A lysine on one of the target's helices stood out at this site, met by both acidic side chains and backbone hydrogen bonds from the binder. The target was a LuxR family regulatory protein from Fodinibius, possibly just one domain of it, and the binder was a nanobody. All structures and binding effects described here were computed, and none is an experimental finding.

Target sequence: MDREQKSSNQPSEKYTQALLKLSSREGEVLKLIIEDKTTSEIANDLHLSVRTIENHRYRICKKLNLRGRGALKRWIENVKSSTS

Starting nanobody: QVQLQESGGGLVQAGGSLRLSCAASGHPAYVYDVGWFRQAPGKEREFVGAIEAVGDDTSYADSVKDRFTISRDNAKNTVYLEMNNLKPEDTAVYYCAARLPLSRGRRRESAYDYWGQGTQVTVSS

Co-folded model of the target and the binder:
Amino acid sequence: MDREQKSSNQPSEKYTQALLKLSSREGEVLKLIIEDKTTSEIANDLHLSVRTIENHRYRICKKLNLRGRGALKRWIENVKSSTS
Amino acid sequence: QVQLQESGGGLVQAGGSLRLSCAASGHPAYVYDVGWFRQAPGKEREFVGAIEAVGDDTSYADSVKDRFTISRDNAKNTVYLEMNNLKPEDTAVYYCAARLPLSRGRRRESAYDYWGQGTQVTVSS
């Protein structure tokens, strides 16, 4: 089967572009948020404090230029709704 | 564009070990799912294993499970394939390949867009 055209990978491209702006640890946090993990679950999975995860979430929003309440949530929903 | 270059191949006796490196440049390796594939003479290229973008989730073909380990060193921008208890049947050209994460078909070579040149591994009996 041929490799699908580039349009079928739009959510992968959007996610990839985000990862290019982030550190590997910030990317790990974002991945777990996309998987619907809570801050406490992420802290446990990565063996970090809740405060550290909240700092990472803040940095993710800054680097992705996501401003305002709910901006990260909407961004994530956009990525998830486009995955097929 | 990410560029990949394999190294570390060579001749090794059965039962031996070898570690292959997949050096990435242009982009951080952690941005991609990185897979290892191999092709023996006269055979089709087959999946060996992969590591997911960011984090440390890995998967392996049944034929190499428990003998091969994939890891990533972000500081060196390199993905490794550690091969232990090698068998003559492991003789092949080994390729690393990268694909965008959140795509399907991680085990299929057609899902990978970026490829290294390959490195030869020969396991003598």
């Amino acid at each position: 089967m041929d490799r699908e055209q580039k349009s079928s990978n739009q959510p992968s491209e959007k996610y990839t572009q985000a990862l290019l702006k982030l550190s590997s640890r910030e990317g790990e946090v974002l991945k777990l948020i996309i998987e619907d993990k809570t801050t406490s679950e992420i802290a446990n999975d990565l063996h970090l404090s809740v405060r550290t995860i909240e700092n990472h979430r803040y940095r993710i929003c800054k680097k992705l230029n996501l401003r305002g309440r709910g901006a990260l949530k909407r961004w994530i929903e956009n990525v998830k709704s486009s995955t097929s | 564009q990410v560029q990949l270059q394999e190294s570390g191949g060579g001749l090794v006796q059965a039962g031996g070990s070898l570690r292959l490196s997949c050096a990435a440049s242009g982009h951080p390796a952690y941005v991609y799912d990185v897979g290892w594939f191999r092709q023996a003479p006269g055979k089709e290229r087959e999946f060996v294993g992969a590591i997911e973008a960011v984090g440390d989730d890995t998967s392996y073909a049944d034929s190499v499970k428990d003998r091969f380990t994939i890891s990533r060193d972000n500081a060196k921008n390199t993905v490794y394939l550690e091969m232990n208890n090698l068998k003559p049947e492991d003789t092949a050209v080994y390729y690393c390949a990268a694909r965008l994460p959140l795509s399907r078909g991680r085990r299929r070579e057609s899902a990978y867009d970026y490829w290294g040149q390959g490195t030869q591994v020969t396991v003598s009996s």

Numbering ran sequentially along each chain, without an antibody scheme. The lysine was the target's Lys31, which formed salt bridges with Glu52 and Asp57 of the binder's CDR2 and hydrogen bonds with the backbone of Ala53 and Val54. CDR1 covered the target's Leu19, Leu20 and the neighbouring loop, while CDR3 lay along its Ser12, Glu13, Tyr15 and Thr16. Every substitution below was made in the binder.

The first candidate, Tyr30Phe in CDR1 with Leu102Asp in CDR3, was predicted to bind far less avidly than the starting design. Tyr30 had hydrogen-bonded to the backbone of the target's Leu22 and rested against its Ser23 and Ser24. Phenylalanine, lacking the hydroxyl, lay against the target's Leu19 instead. Asp102 gave up leucine's nonpolar contact with the target's Tyr15 and found no steady partner. The pose shifted and CDR2 lost bonds to Lys31, though neither substitution could be blamed alone.

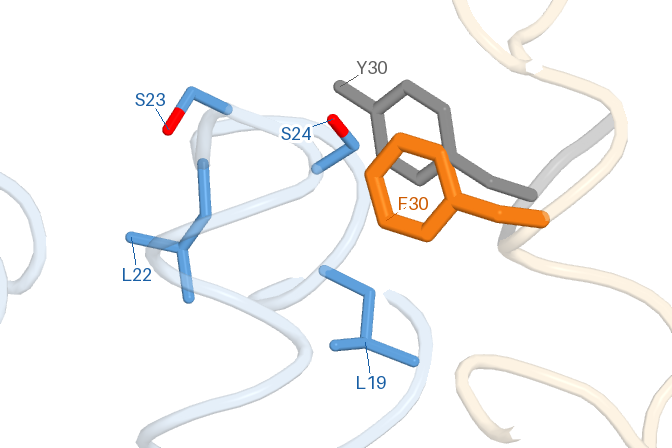
Tyr30Phe beside the target's Leu19, Leu22, Ser23 and Ser24, with the old side chain gray, the new one orange and target residues blue. The close-ups each come from a single predicted structure, whose polar contacts are dashed; the description keeps to bonds found in a majority of the models.

When Val31Phe in CDR1 and Ser110Phe in CDR3 were introduced, predicted binding declined sharply. Val31 had nestled against the target's Thr16, Leu19 and Leu20, whereas Ser110 had no lasting contact. The variant could not be placed reliably on the target. A ring may have been too large for valine's space, but the pair left that open.

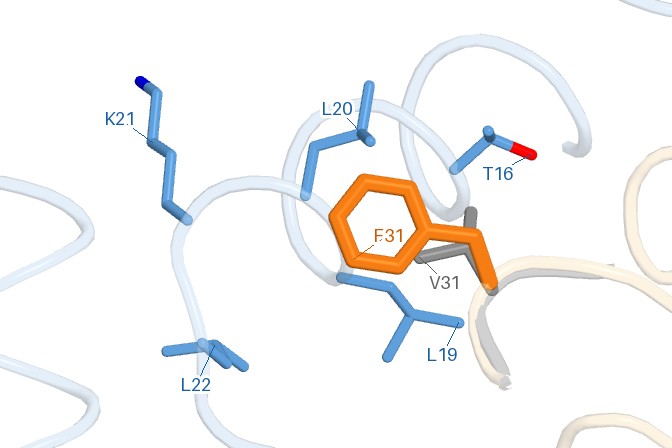
Val31Phe, laid onto the earlier design's pose, near the target's Thr16, Leu19 and Leu20.

Next to the starting design, the Tyr30Val and Leu102His variant was modelled as binding much worse. Valine could not supply tyrosine's hydrogen bond to the target's Leu22, and histidine put a polar ring where leucine had met its Tyr15. No dependable pose emerged to show which mattered.

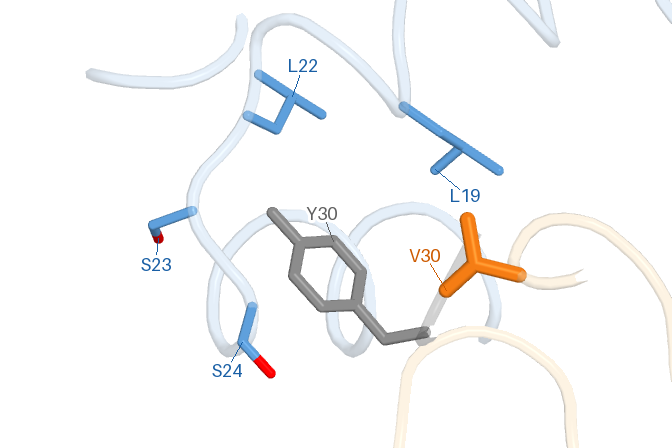
Tyr30Val with the target's Leu19, Leu22, Ser23 and Ser24.

Glu52Trp in CDR2 was a large loss for predicted binding. The salt bridge to the target's Lys31 disappeared, and tryptophan made no steady contact in return. The binder also lost the Val54 backbone bond to Lys31 and the hydrogen bond from framework Asn74 to the target's Ser24. The acid probably helped seat the surrounding interface as well as pairing with the charge.

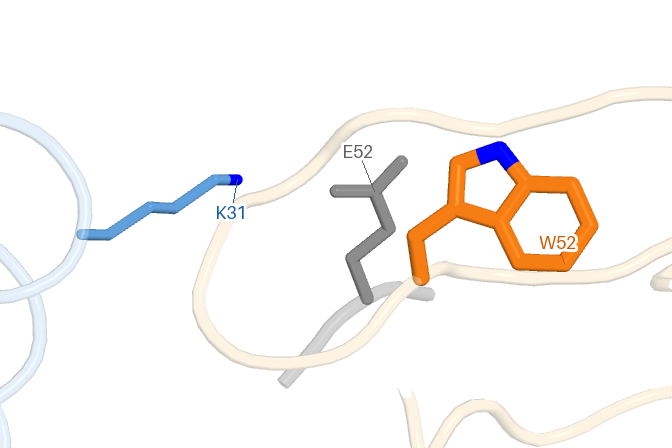
Glu52Trp and the target's Lys31.

Leu100Glu in CDR3 was computed to bind about as tightly as the starting design, and was not retained. Like leucine, glutamate lay along the target's Ser12, Glu13 and Thr16, and it added a hydrogen bond to the Glu13 backbone. The binder's Tyr32 reached the target's Thr16, while its Val54 left Leu19. The new bond may have offset the cost of placing one acid near another.

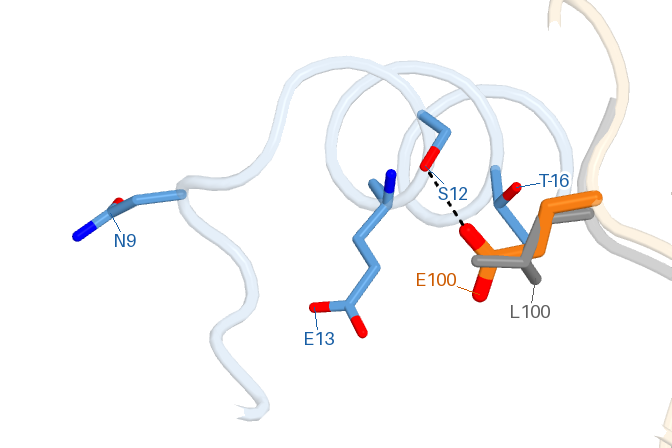
Leu100Glu among the target's Asn9, Ser12, Glu13 and Thr16.

With His27Arg in CDR1 and Leu100Thr, the binder was expected to bind less tightly. Arg27 kept histidine's contact with the target's Leu20 and added a salt bridge to its Glu13, but the shorter Thr100 touched only Ser12. Despite some new packing elsewhere, Tyr30 lost its bond to the target's Leu22 and Val54 its bond to Lys31. A new salt bridge did not ensure a better interface overall.

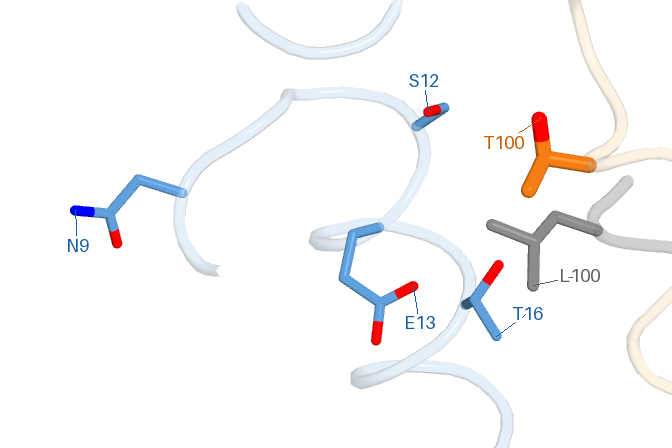
Leu100Thr among the target's Asn9, Ser12, Glu13 and Thr16.

The Leu100Asn candidate was predicted to bind less avidly than the starting design. Asparagine stayed against the target's Ser12 and hydrogen-bonded to its Thr16, but no longer met Glu13. The binder's Val54 and Asn74 lost their hydrogen bonds, and its Glu52 came close to the target's like-charged Glu35. Together with threonine, this suggested that short polar side chains covered this stretch of helix poorly.

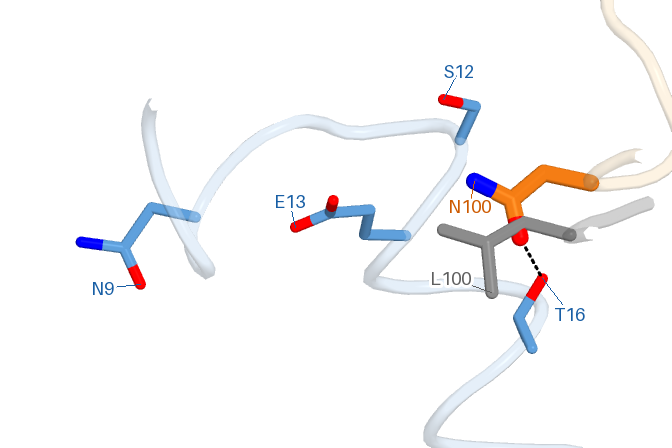
Leu100Asn with the target's Ser12, Glu13 and Thr16.

When Gly55Trp was introduced into CDR2, modelled binding fell steeply. Glycine had only grazed the target's Glu28, and with tryptophan no trustworthy pose was found. The loop may have lacked room for a large ring, or needed the backbone freedom of glycine.

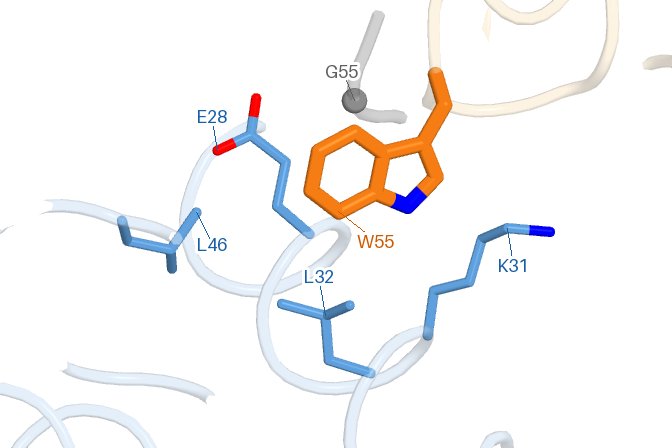
Gly55Trp near the target's Glu28, Lys31, Leu32 and Leu46.

Next to the starting design, the Leu100Lys variant was predicted to bind better, and it became the best design so far. Where leucine had only packed, lysine formed a salt bridge with the target's Glu13 while still lying against its Thr16. A long nonpolar stem with a positive tip seemed to suit both, fitting the poorer showing of short residues and the even result with glutamate. The gain came although the binder's Val31 left Thr16 and its Asp57 drew near the target's Glu35. Lys100 was carried forward.

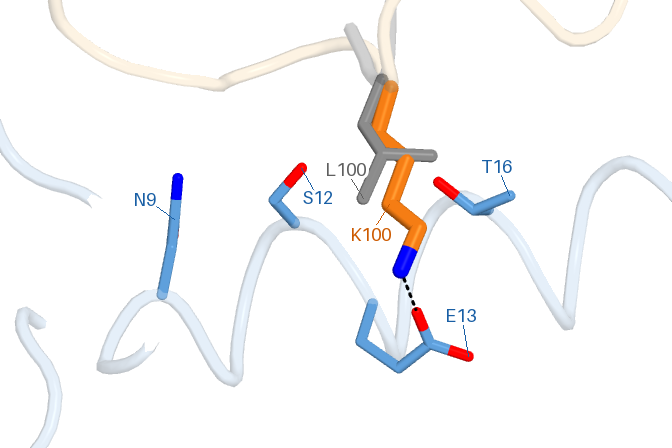
Leu100Lys among the target's Asn9, Ser12, Glu13 and Thr16.

Pro28Leu in CDR1 was a heavy loss for computed binding. Proline had just brushed the target's Leu20, and leucine made no stable contact. The binder's His27 slipped off Leu20, Tyr30 left the target's Ser23, and Val54 lost its bond to Lys31. Proline's rigid ring presumably shaped the loop so that its neighbours could reach the target.

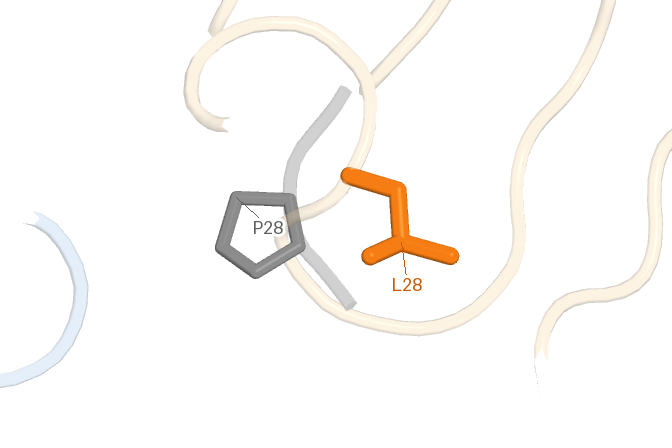
Pro28Leu, with the old binder laid onto the new pose and no target residue close enough to draw.

Tyr30His with Val31Met was predicted to bind far more loosely than the best design so far. The pair shortened the ring that met the target's Leu22 to Ser24 and lengthened the side chain against its Leu19 and Leu20. Without a credible pose, the contacts offered no further explanation.

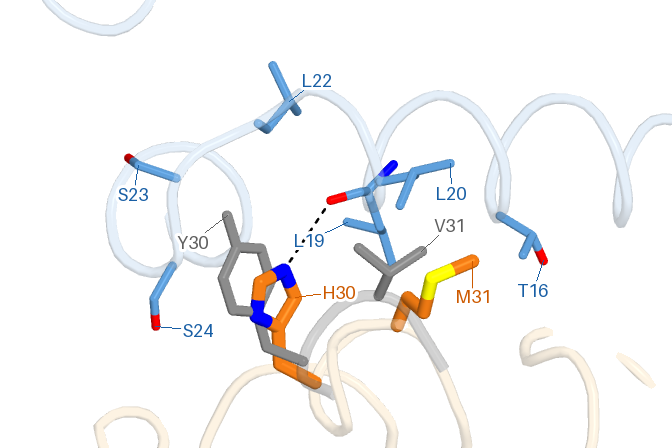
Tyr30His and Val31Met beside the target's Leu19, Leu20, Leu22, Ser23 and Ser24.

With Val54Asp and Gly55Tyr in CDR2, the binder was expected to bind much less tightly. Val54 had sat against the target's Leu19, Gly27, Glu28 and Lys31, and the variant had no reliable placement. Aspartate brought charge into that close packing, beside an acidic residue, while tyrosine again put a ring in place of glycine. Either could have been responsible.

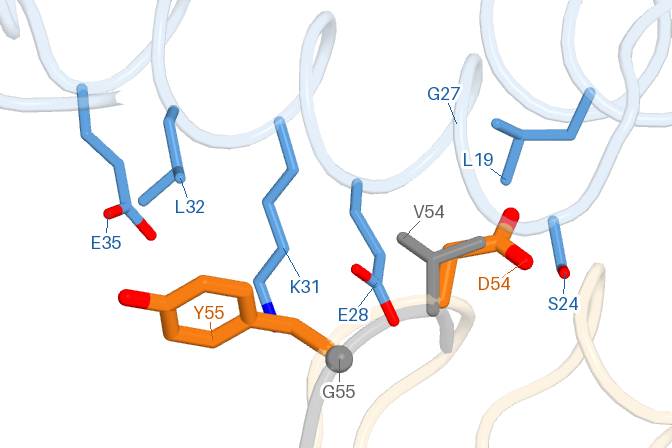
Val54Asp and Gly55Tyr, laid onto the earlier design's pose, near the target's Leu19, Gly27, Glu28 and Lys31.

The Leu102Pro candidate was computed to bind far less avidly than the best design so far. Proline still touched the target's Tyr15, as leucine had, yet the backbone bonds from the binder's Ala53 and Val54 to Lys31 both vanished. The local contact did not explain the result. A constrained CDR3 backbone may have changed how the whole nanobody sat.

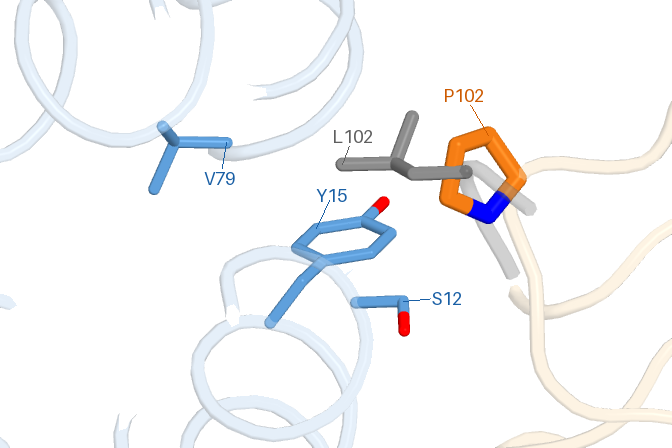
Leu102Pro with the target's Ser12, Tyr15 and Val79.

When Tyr30Gln and the CDR3 substitution Arg106Tyr were introduced, predicted binding dropped greatly. Glutamine hydrogen-bonded to the target's Ser24 but replaced neither tyrosine's packing nor its bond to Leu22. Position 106 had no steady partner before or after, and the binder's Ser103 lost its hydrogen bond to the target's Ser12. The contacts pointed toward position 30, without isolating it.

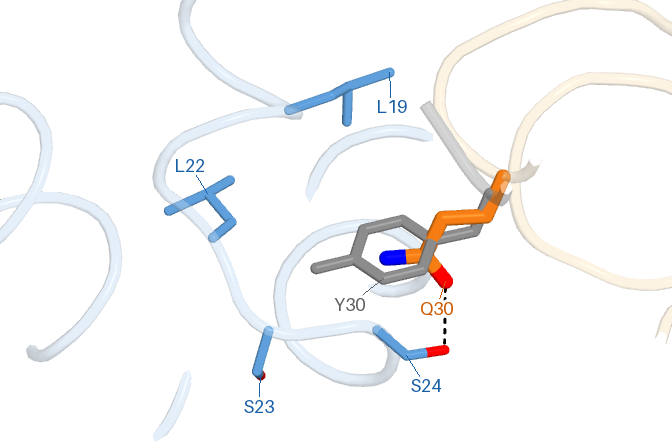
Tyr30Gln beside the target's Leu22, Ser23 and Ser24.

Next to the best design so far, the variant with Val31Met and the CDR3 substitution Ser103His was modelled as binding far worse. Valine's fit against the target's Leu19 and Leu20 and serine's bond to its Ser12 were both put at risk, and no convincing pose resulted. Every enlargement of position 31 had now ended this way, though always alongside another change.

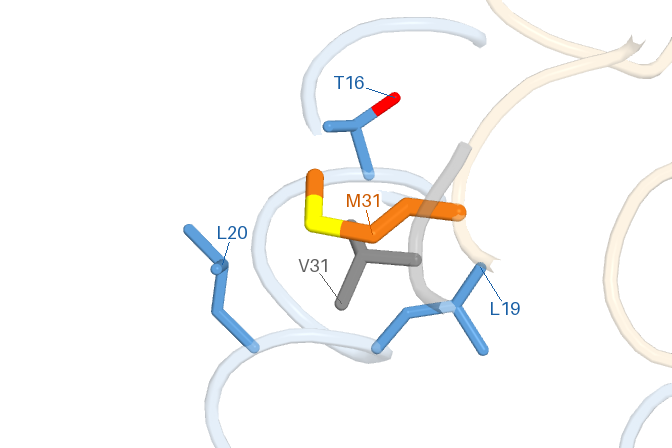
Val31Met near the target's Thr16, Leu19 and Leu20.

Tyr30His with Pro101Leu in CDR3 was a large predicted loss for binding. Pro101 had rested on the target's Tyr15, with its backbone hydrogen-bonded to Ser12. The pair disturbed that contact and the tyrosine's hold near the target's Leu22 together, and the pose was too uncertain to separate their effects.

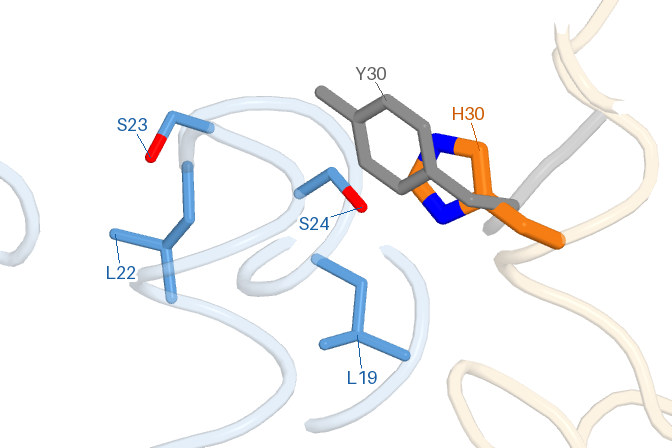
Tyr30His with the target's Leu19, Leu22, Ser23 and Ser24.

Ala53Ser in CDR2 with Ser103Arg was computed to bind more tightly than the best design so far, and both substitutions were carried forward. Ser53 kept alanine's backbone bond to the target's Lys31. Arg103 traded serine's hydrogen bond to the target's Ser12 for packing against the same residue. These modest changes did not account for the gain, and neither substitution was tested alone.

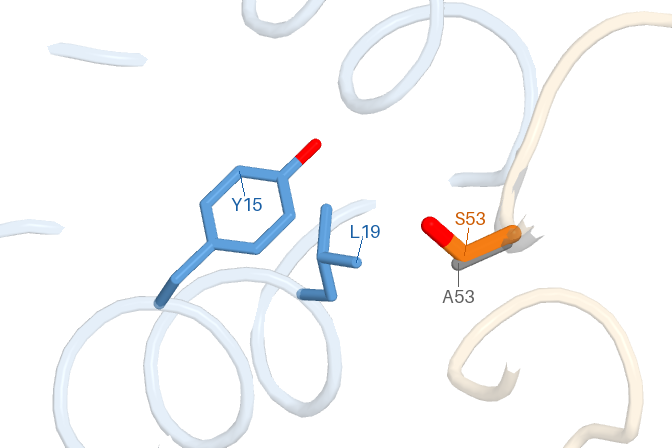
Ala53Ser near the target's Tyr15 and Leu19.

With Pro101Tyr, the binder was expected to bind less tightly than the best design so far. Tyrosine kept the contact with the target's Tyr15 and reached its Lys31, but the backbone bond to Ser12 was lost. Proline probably held the loop in the shape that bond required, and the extra packing did not compensate.

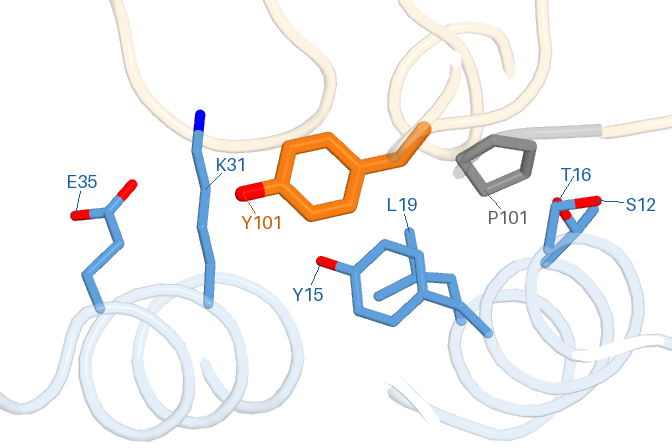
Pro101Tyr among the target's Ser12, Tyr15, Thr16 and Lys31.

The best design overall carried Ala53Ser, Leu100Lys and Ser103Arg. It was predicted to bind better than the starting nanobody, with a confidently modelled interface.

Final nanobody: QVQLQESGGGLVQAGGSLRLSCAASGHPAYVYDVGWFRQAPGKEREFVGAIESVGDDTSYADSVKDRFTISRDNAKNTVYLEMNNLKPEDTAVYYCAARKPLRRGRRRESAYDYWGQGTQVTVSS

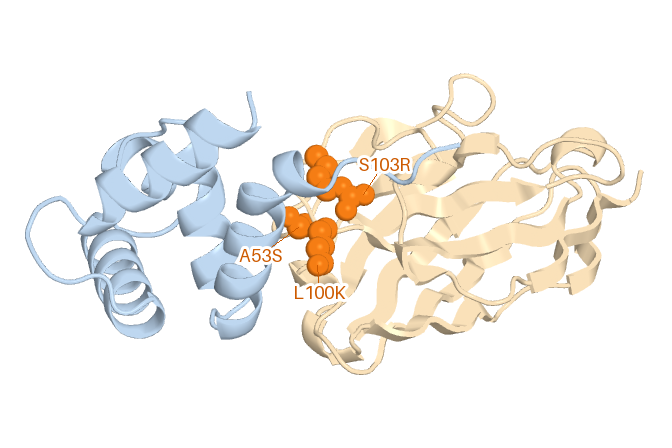
The whole final complex, with the target pale blue, the binder pale orange and the side chains that differ from the start as orange spheres.

The predictions favored a binder that surrounded the target's Lys31 with acids at positions 52 and 57 and backbone hydrogen bonds from 53 and 54, keeping valine at 54 and glycine at 55. In CDR1 they favored proline at 28, tyrosine at 30 for the backbone of the target's Leu22, and a compact valine at 31 against its Leu19 and Leu20, although the evidence for 30, 31 and 54 came only from paired substitutions. In CDR3 they favored a long, positive side chain at 100 for the target's Glu13, with proline at 101 and leucine at 102 against its Tyr15. Ser53 and Arg103 were supported only as a pair. They argued against bulky rings in CDR2, short polar residues at 100, adding or removing prolines at the loop positions tested, and new contacts bought at the expense of the backbone bonds to the target's Lys31.